# Recognition of an SRPBCC family protein by an antibody Fv

The target is an SRPBCC family protein from Roseobacteraceae. No measured binding data enter this document: every structure, and every effect described, is computed.

Target sequence: MTKTSASVSFATHIDAPLDAVRAAVHDPAWSNWIPFLKSDTCHGDTAGSARVCVMAHPDPQLDGYELRETIVENDRDTGRFGYAIKNPPFPVENLGGVVTTEQTDNGVLAIWTAHFDADPAVLEEIRPMMVQSYHAAFQGLESHANKA

Starting binder, heavy (H:) and light (L:) variable domains, each numbered sequentially: VH: DVQLQESGPSLVKPSQTLSLTCSVTGDFNFMNRWSWIRKFPGNRLEYMGFVLFNGKTGYNPSLKSRISITRDTSKNQYYLDLNSVTTEDTATYYCANGVLEYWGQGTLVTVSA VL: DIVLTQSPATLSVTPGNSVSLSCRASQSVKNYFHWYQQKSHESPRLLIKYASELDSGIPSRFSGSGSGTDFTLSINSVETEDFGMYFCQQFKSPLFTFGGGTKLEIK

Predicted structure:
């Protein structure tokens, strides 16, 4: 089957100060706020820098998957953080993502967009999993950003 | 939270295939294990097998020639097929998620002529 | 396969007294180990996760201890709602296994 270009987005309002949200997002050590990451190793914080994020899972047979990533962009002034994953955990190609943050009247609008090439059947399978993961991550971000 | 519900026949004749469906609602974990477990009369639990998010399966060796666990992620459904049943397969069948923190309500299946 | 042996098979107790249930594994399962309660006509209910962590909504009179091969479930001041079956489970190996169960019944 022919893989086609696809994207998945999740957007939510974060009830936390913009500075605190961006401090967390623009620090590549995302295990500090993403509940399904147990650790990371960051080799810089600029475009081209490598990052390895280690997944946490309740099942020891699934725990410890290493997401090997390249930071594509990290611009705190515009609120953009982008990454590419060399070894996707599912059958897609060219997986990357961008997280954006923007101040609004009601808090911080956070948007997580993933882009990848996939078989249409694979897209329908993984779309709800991705949305759920981004939702859980942003809940962790809100909690982290509100710590005094 | 994940909710699971088993469905299928409550009575199956010997030598037939027992086919059950697990329907799942609620939040999805990015990486899932979906399991089938049965409880025999006399309160013995048996782990039957699993399917992972990536399609990999594992089966209890006592059932390996008779069991198949499959999925249809577009319907959020997971299936058990158990071939060539006998009266010894009479049990309450459960589906469960993850490391078994979430269970369905269970469905009693009786195998009798 | 990892065999879990539960003891005793049946435990009779007067409400208000405390009890301990044992589960032994044939090889180390580290802390990849759960305890469940199952009452008649109900699904198993997770009580203790990872050998010692109380699941959400479970009364504090329940506690778990042990690691590796020897595990204990303790119930302080048993209440009438606690009667039923108790199972241990390992998830160290890809194919999970259960103990044979302990029936907790009124003395």
């Amino acid at each position: 089957m022919t893989k086609t270009s696809a994207s998945v987005s999740f957007a939510t309002h974060i009830d936390a100060p913009l500075d605190a949200v961006r401090a967390a997002v623009h620090d590549p050590a995302w295990s500090n706020w993403i509940p399904f990451l147990k650790s990371d190793t960051c080799h810089g914080d600029t475009a081209g820098s490598a990052r390895v994020c280690v997944m946490a899972h309740p099942d020891p047979q699934l725990d410890g998957y290493e997401l090997r990533e390249t930071i594509v962009e990290n611009d705190r002034d515009t609120g953009r953080f982008g990454y590419a994953i060399k070894n996707p955990p599912f059958p897609v190609e060219n997986l990357g993502g961008v997280v954006t943050t923007e101040q609004t009247d009601n808090g911080v609008l956070a948007i997580w967009t993933a882009h990848f090439d996939a078989d249409p059947a694979v897209l329908e399978e993984i779309r709800p999993m991705m949305v759920q993961s981004y939702h859980a991550a942003f809940q962790g971000l809100e909690s982290h950003a509100n710590k005094a | 939270d994940v909710q699971l519900q088993e469905s299928g026949p409550s009575l199956v004749k010997p030598s037939q295939t027992l086919s059950l469906t697990c329907s799942v609602t609620g939040d999805f974990n990015f990486m899932n294990r979906w399991s089938w477990i049965r409880k025999f009369p006399g309160n013995r639990l048996e782990y039957m097998g699993f399917v992972l998010f990536n399609g990999k399966t594992g089966y209890n060796p006592s059932l390996k020639s008779r069991i198949s666990i499959t999925r249809d992620t577009s319907k959020n459904q997971y299936y058990l097929d158990l071939n060539s049943v006998t009266t010894e397969d009479t049990a309450t069948y459960y589906c469960a998620n993850g490391v078994l923190e979430y269970w369905g309500q269970g469905t009693l299946v009786t195998v009798s002529a | 396969d990892i065999v879990l042996t539960q003891s005793p098979a049946t435990l009779s107790v007067t409400p208000g007294n405390s009890v301990s249930l044992s589960c032994r594994a044939s090889q180390s399962v580290k802390n990849y180990f759960h305890w469940y309660q199952q009452k008649s006509h109900e699904s198993p209910r997770l009580l203790i996760k990872y050998a010692s962590e109380l699941d959400s909504g479970i009364p504090s009179r329940f506690s778990g201890s042990g690691s590796g091969t020897d595990f204990t479930l303790s119930i302080n001041s048993v209440e009438t709602e606690d009667f039923g079956m108790y199972f241990c489970q390992q998830f160290k190996s890809p194919l999970f296994t259960f103990g044979g169960g302990t029936k907790l019944e009124i003395k």

## The first heavy-chain loop

**Trial 1.** Our model suggests that H:D27G, H:N29H, H:R33Y and H:L52P, made together, strongly hinder recognition of the target. The incumbent, meaning the best design so far and here the starting one, is retained. The first three positions lie in CDR-H1 and the fourth in CDR-H2. In the incumbent, H:Arg33 forms a salt bridge with the target's Asp59, while H:Asp27, H:Asn29 and H:Leu52 make only marginal contacts. The model finds no dependable placement for the variant, so its new contacts cannot be described. Tyr carries no positive charge to set against Asp59, which is one likely reason for the loss, but four substitutions made together cannot be separated.

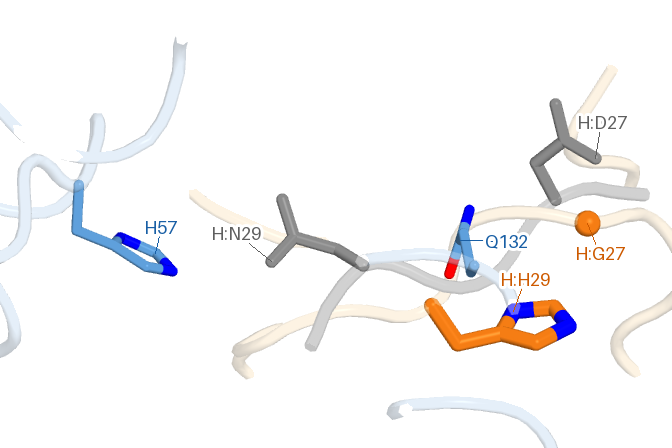
Close-up of H:N29H and H:D27G, the variant laid onto the earlier design's pose, with the old side chains in gray, the new ones in orange and target residues His57 and Gln132 in blue. The close-ups each come from a single predicted structure, whose polar contacts are dashed; the text counts only contacts that most of the models share.

**Trial 2.** Computed for H:N29V: essentially unaltered binding to the target, so the incumbent stays. H:Asn29, in CDR-H1, grazes the target's His57, Met129 and Gln132; Val in its place holds no lasting contact. Next to it, the backbone of H:Phe30 gains a hydrogen bond to His57, while its side chain no longer packs against Met129. The contacts given up by Asn were slight, which probably explains why losing them costs so little.

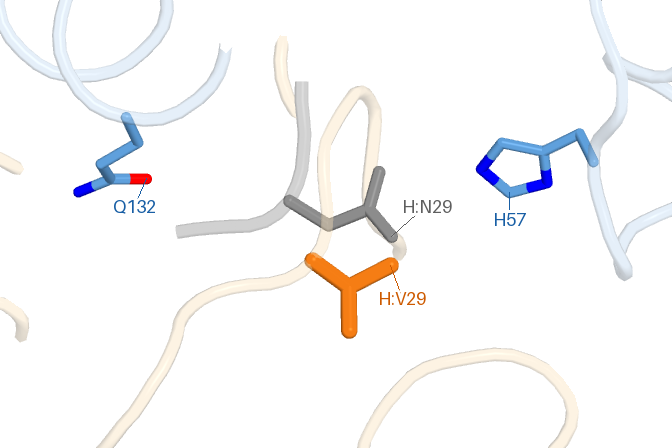
Close-up of H:N29V, with target residues His57 and Gln132.

**Trial 3.** The H:R33W variant should bind the target far less tightly than the incumbent, which is kept. This trial tests CDR-H1 position 33 alone. The incumbent's Arg pairs its positive charge with the negative charge of the target's Asp59. Trp is large and aromatic but uncharged, so it cannot form that salt bridge, and the model no longer settles on a reliable complex. The lost charge pairing is the likeliest cause.

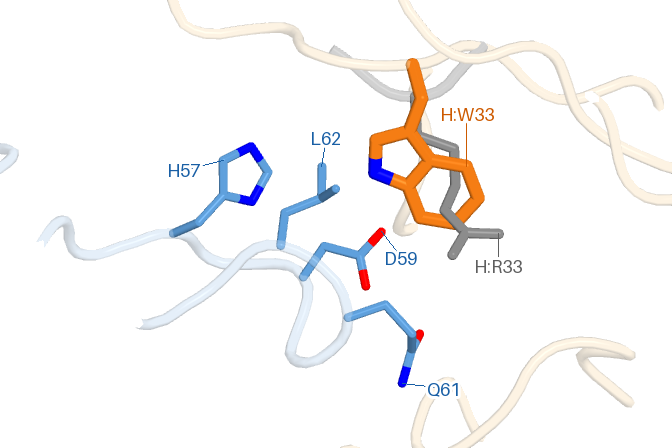
Close-up of H:R33W, the variant laid onto the earlier design's pose, with target residues His57, Asp59, Gln61 and Leu62.

**Trial 4.** A change is made to the binder: H:M31Q. The predicted outcome for binding is a large decline, and the incumbent stands. H:Met31, in CDR-H1, packs against the target's Met55 and Leu62, and its backbone hydrogen-bonds to His57. With Gln there, the binder has no trustworthy position on the target. Gln is similar in length to Met but polar, and it is probably a poor match for the nonpolar side chains of Met55 and Leu62.

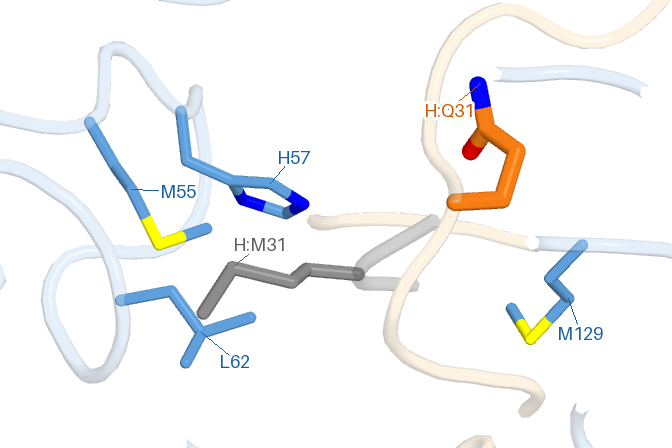
Close-up of H:M31Q, with target residues Met55, His57, Leu62 and Met129.

**Trial 5.** Carrying H:D27M, the binder is probably no different from the incumbent, which therefore remains. H:Asp27, near the start of CDR-H1, has only a fleeting contact with the target's Gln132, and Met makes no lasting one. Exchanging a charged side chain for a nonpolar one appears to matter little here, presumably because the position hardly takes part in the interface.

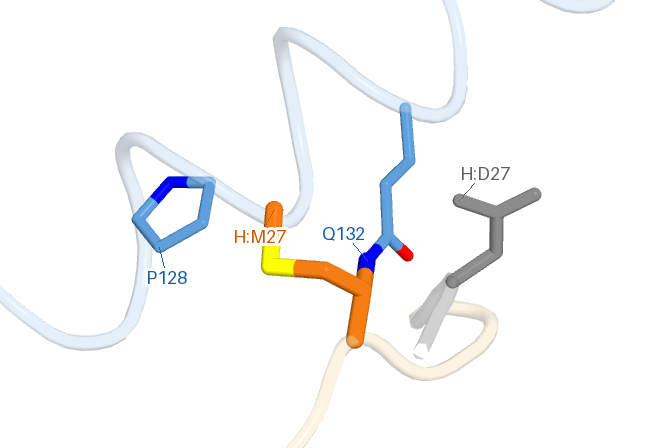
Close-up of H:D27M, with target residues Pro128 and Gln132.

## CDR-H1 and the light-chain loops

**Trial 6.** Under H:M31F and L:F96W, the interface with the target is predicted to become stronger, and this design becomes the incumbent. At CDR-H1 position 31, Phe keeps the backbone hydrogen bond to the target's His57 but packs against Phe90 in place of Met55 and Leu62. At CDR-L3 position 96, the old Phe made marginal contact with Asp59; Trp packs against Asp59 and hydrogen-bonds to Gln61. There are losses too: H:Phe30 leaves Met55, and L:Pro94 leaves Gln61. A plausible reason for the gain is that Phe31 offers an aromatic partner to Phe90, while Trp96 can form a side-chain hydrogen bond that Phe cannot. The trial does not show how much each substitution contributes.

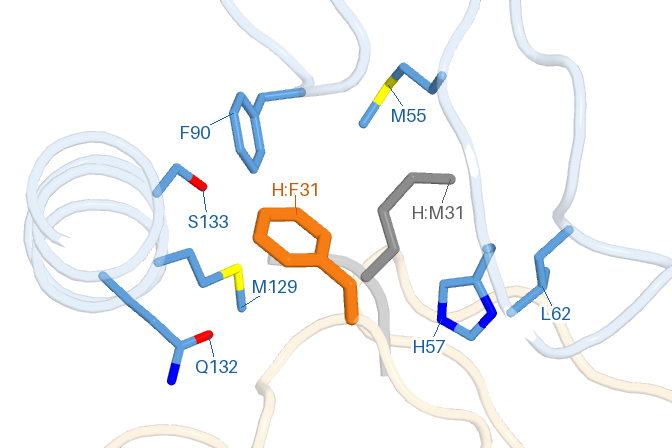
Close-up of H:M31F, with target residues Met55, His57, Leu62, Phe90, Met129, Gln132 and Ser133.

**Trial 7.** Our model suggests that H:F28Y and L:S93G together strongly hinder recognition of the target, so the incumbent is unchanged. H:Phe28, in CDR-H1, has no lasting contact in the incumbent, and Tyr only grazes the target's Gln132. In CDR-L3, L:Ser93 touches Gln61 lightly, whereas Gly93 forms a backbone hydrogen bond to it. Contacts are gained rather than lost, so they do not explain the decline, and the two substitutions cannot be told apart.

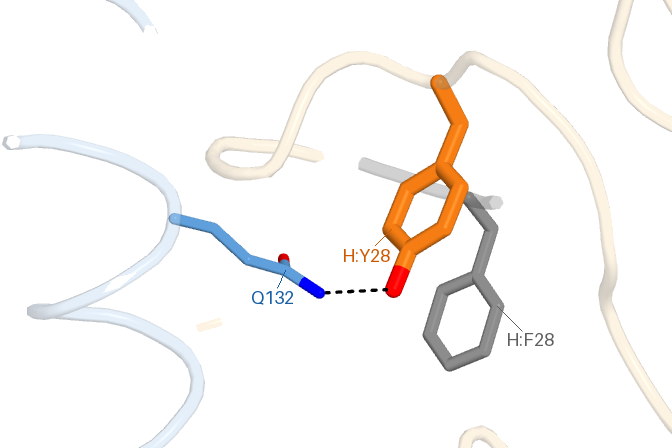
Close-up of H:F28Y, with target residue Gln132.

**Trial 8.** Computed for L:Y32F and L:P94I: much weaker binding to the target. The incumbent is retained. In CDR-L1, Phe32 packs against the target's Pro60 just as Tyr32 did. In CDR-L3, Ile94 packs against Gln61, which Pro94 had only brushed. Elsewhere, H:Arg33 loses a hydrogen bond to Gln61. That loss may contribute, but it seems small beside the size of the predicted effect, which the contacts leave largely unexplained.

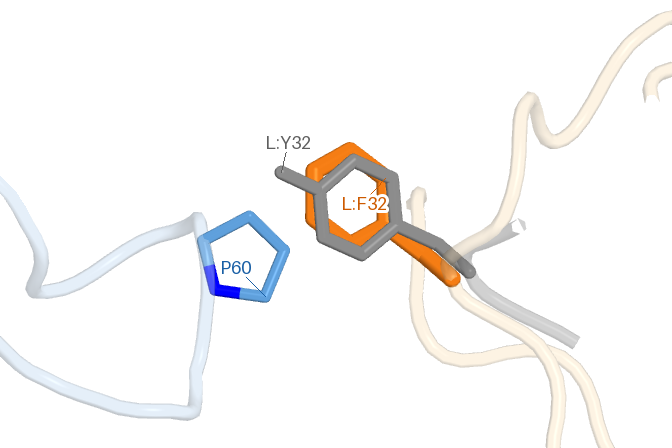
Close-up of L:Y32F, with target residue Pro60.

**Trial 9.** The variant with H:F28P, H:N29F, H:F31M and L:K92L should bind the target less tightly than the incumbent, which stays in place. Met31 keeps the backbone hydrogen bond to the target's His57 and packs against Met55 and His57, but the packing of Phe31 against Phe90 is gone. Pro28 makes slight contact with Gln132, Phe29 makes none that lasts, and Leu92 in CDR-L3 preserves the backbone hydrogen bond that Lys92 made to Gln61. H:Phe30 gains packing against Met55 and Ser133, while H:Leu52 loses Leu62. Removing the aromatic ring that faced Phe90 is a reasonable partial explanation, though the four substitutions are not separated.

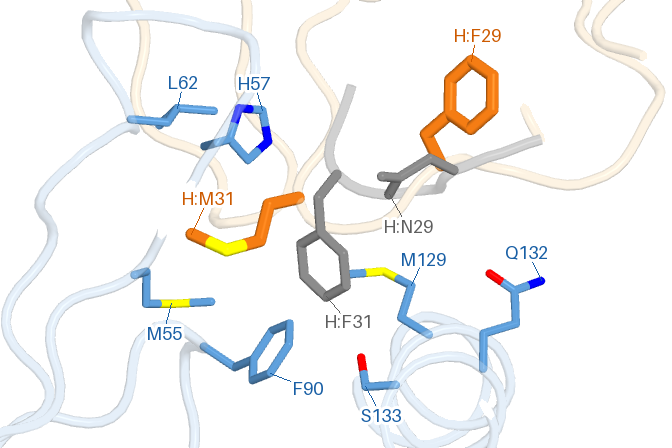
Close-up of H:F31M and H:N29F, with target residues Met55, His57, Leu62, Phe90, Met129, Gln132 and Ser133.

**Trial 10.** A change is made to the binder: L:F91L. The predicted outcome for binding is an improvement, and the variant becomes the incumbent. Position 91 is in CDR-L3, where Phe packs against the target's Pro60 and its backbone hydrogen-bonds to Gln61. Leu does both as well, and nearby L:Pro94 now packs against Gln61. The substitution stands alone, so the gain belongs to it. The smaller, still nonpolar side chain may simply leave the neighboring loop better placed.

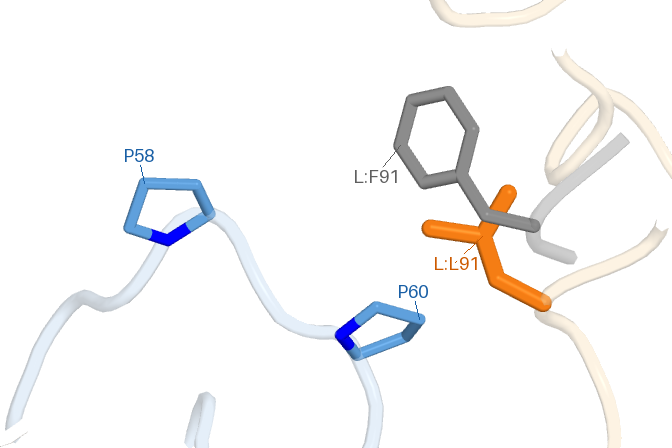
Close-up of L:F91L, with target residues Pro58 and Pro60.

## CDR-H2, CDR-L1 and the center of CDR-H1

**Trial 11.** Carrying H:N54Y and L:Y32H, the binder is probably weaker than the incumbent, which is kept. In CDR-H2, Asn54 grazes the target's Pro89, whereas Tyr54 packs against Phe90 and Pro91. In CDR-L1, His32 still packs against Pro60, as Tyr32 did. Meanwhile H:Phe31 loses its packing against Phe90, and H:Phe53 loses Pro89. The bulky Tyr54 may gain its contacts at the expense of these neighbors, but the part played by His32 remains unknown.

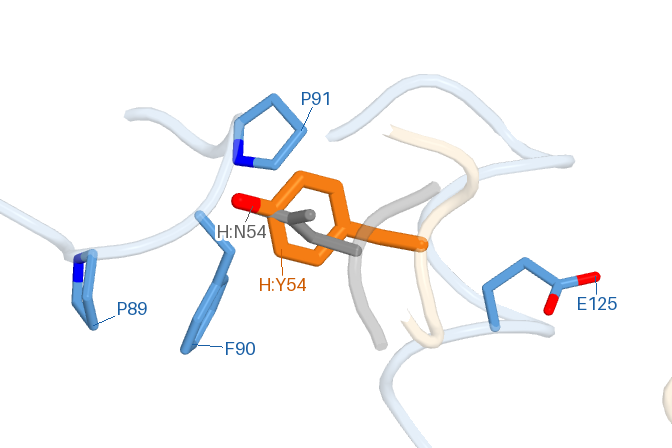
Close-up of H:N54Y, the old binder laid onto the new pose, with target residues Pro89, Phe90, Pro91 and Glu125.

**Trial 12.** Under H:F31P and H:N32L, the interface with the target is predicted to become much weaker, and the incumbent remains. Both positions are in CDR-H1. Phe31 hydrogen-bonds through its backbone to the target's His57 and packs against Phe90 and Met129; the side chain of Asn32 also hydrogen-bonds to His57. The variant yields no pose that can be relied on. Pro has no aromatic ring and the Leu side chain cannot hydrogen-bond, so both anchors are probably compromised, in proportions the trial cannot settle.

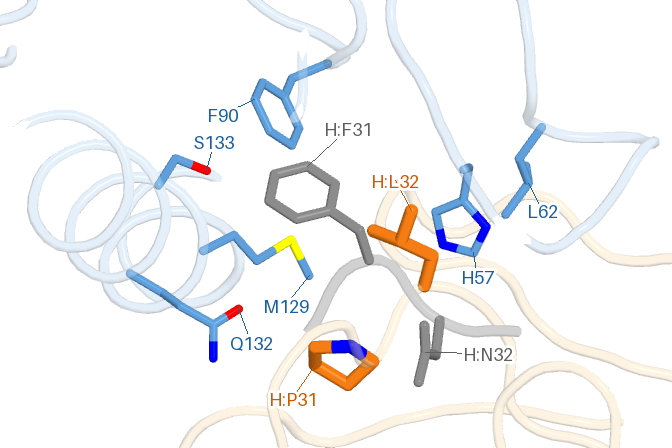
Close-up of H:F31P and H:N32L, the variant laid onto the earlier design's pose, with target residues His57, Leu62, Phe90, Met129, Gln132 and Ser133.

**Trial 13.** Our model suggests that H:W34F, H:L52F, L:Y32L and L:K92E together enhance recognition of the target, and the variant becomes the incumbent. H:34, in CDR-H1, has no lasting target contact before or after. In CDR-H2, Phe52 packs against the target's Leu62, as Leu52 did. In CDR-L1, Leu32 still packs against Pro60, and in CDR-L3 the backbone of Glu92 keeps the hydrogen bond to Gln61. The contacts are the same in kind, so they do not explain the gain, and no single substitution can be credited with it.

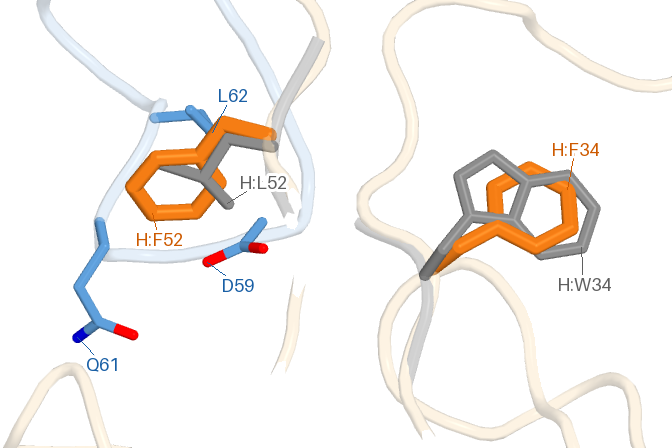
Close-up of H:L52F and H:W34F, with target residues Asp59, Gln61 and Leu62.

**Trial 14.** Computed for H:N29Q: much weaker binding to the target, so the incumbent is retained. Asn29, in CDR-H1, lightly touches the target's His57 and Gln132; Gln29 touches only Gln132. Losing so slight a contact hardly accounts for so large an effect. Gln is also polar, like Asn, so polarity offers no explanation either.

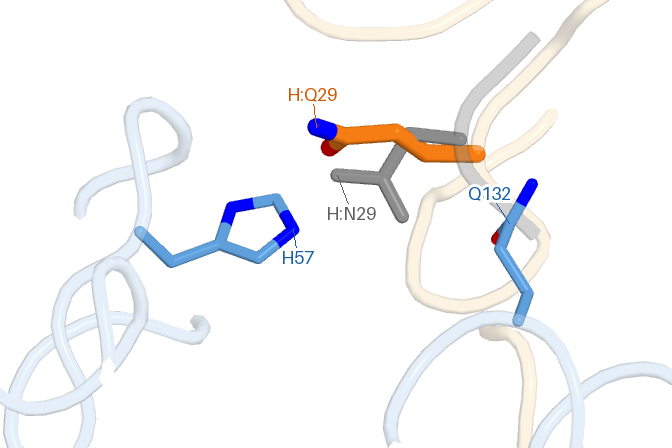
Close-up of H:N29Q, with target residues His57 and Gln132.

## The assembled interface

The best design overall is the one from Trial 13, predicted to bind far better than the starting binder. It carries H:M31F, H:W34F, H:L52F, L:Y32L, L:F91L, L:K92E and L:F96W.

Best design: VH: DVQLQESGPSLVKPSQTLSLTCSVTGDFNFFNRFSWIRKFPGNRLEYMGFVFFNGKTGYNPSLKSRISITRDTSKNQYYLDLNSVTTEDTATYYCANGVLEYWGQGTLVTVSA VL: DIVLTQSPATLSVTPGNSVSLSCRASQSVKNLFHWYQQKSHESPRLLIKYASELDSGIPSRFSGSGSGTDFTLSINSVETEDFGMYFCQQLESPLWTFGGGTKLEIK

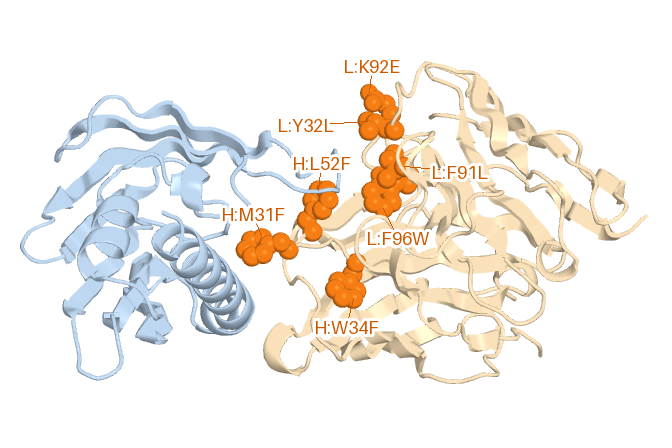
The whole final complex, with the target in pale blue, the binder in pale orange and the side chains that differ from the start shown as orange spheres.

## What this target wants from a binder

The predictions favor a positive charge at H:33 above all. Arg there faces the target's Asp59, and Trp alone in its place is heavily penalized. At H:31 they favor a nonpolar side chain, with Phe apparently preferable to Met beside Phe90 and Met129, although Phe was only ever compared with Met alongside other substitutions. Gln at this position is strongly disfavored. Asn at H:32 is worth keeping for its hydrogen bond to His57, though it was never tested alone.

On the light chain, the clearest preference is for Leu over Phe at L:91, against Pro60. Trp at L:96, which reaches Asp59 and Gln61, is promising but was not isolated. At L:32, Tyr, Phe, His and Leu all pack against Pro60, so that contact alone does not predict success. L:92 meets Gln61 through its backbone, which leaves its choice of side chain open.

Other modelled contacts were never varied: H:Arg71 with Glu125, H:Val99 with Pro58 and Asp59, and L:Tyr50 with the backbone of Pro58. Keeping them is the cautious choice. H:27 tolerates Met, but H:29 calls for care, since Val is neutral and Gln costly in the designs where each was tried. The predictions also advise against bulk at H:54 that displaces neighboring aromatic residues, a lesson held loosely because L:32 changed in the same trial.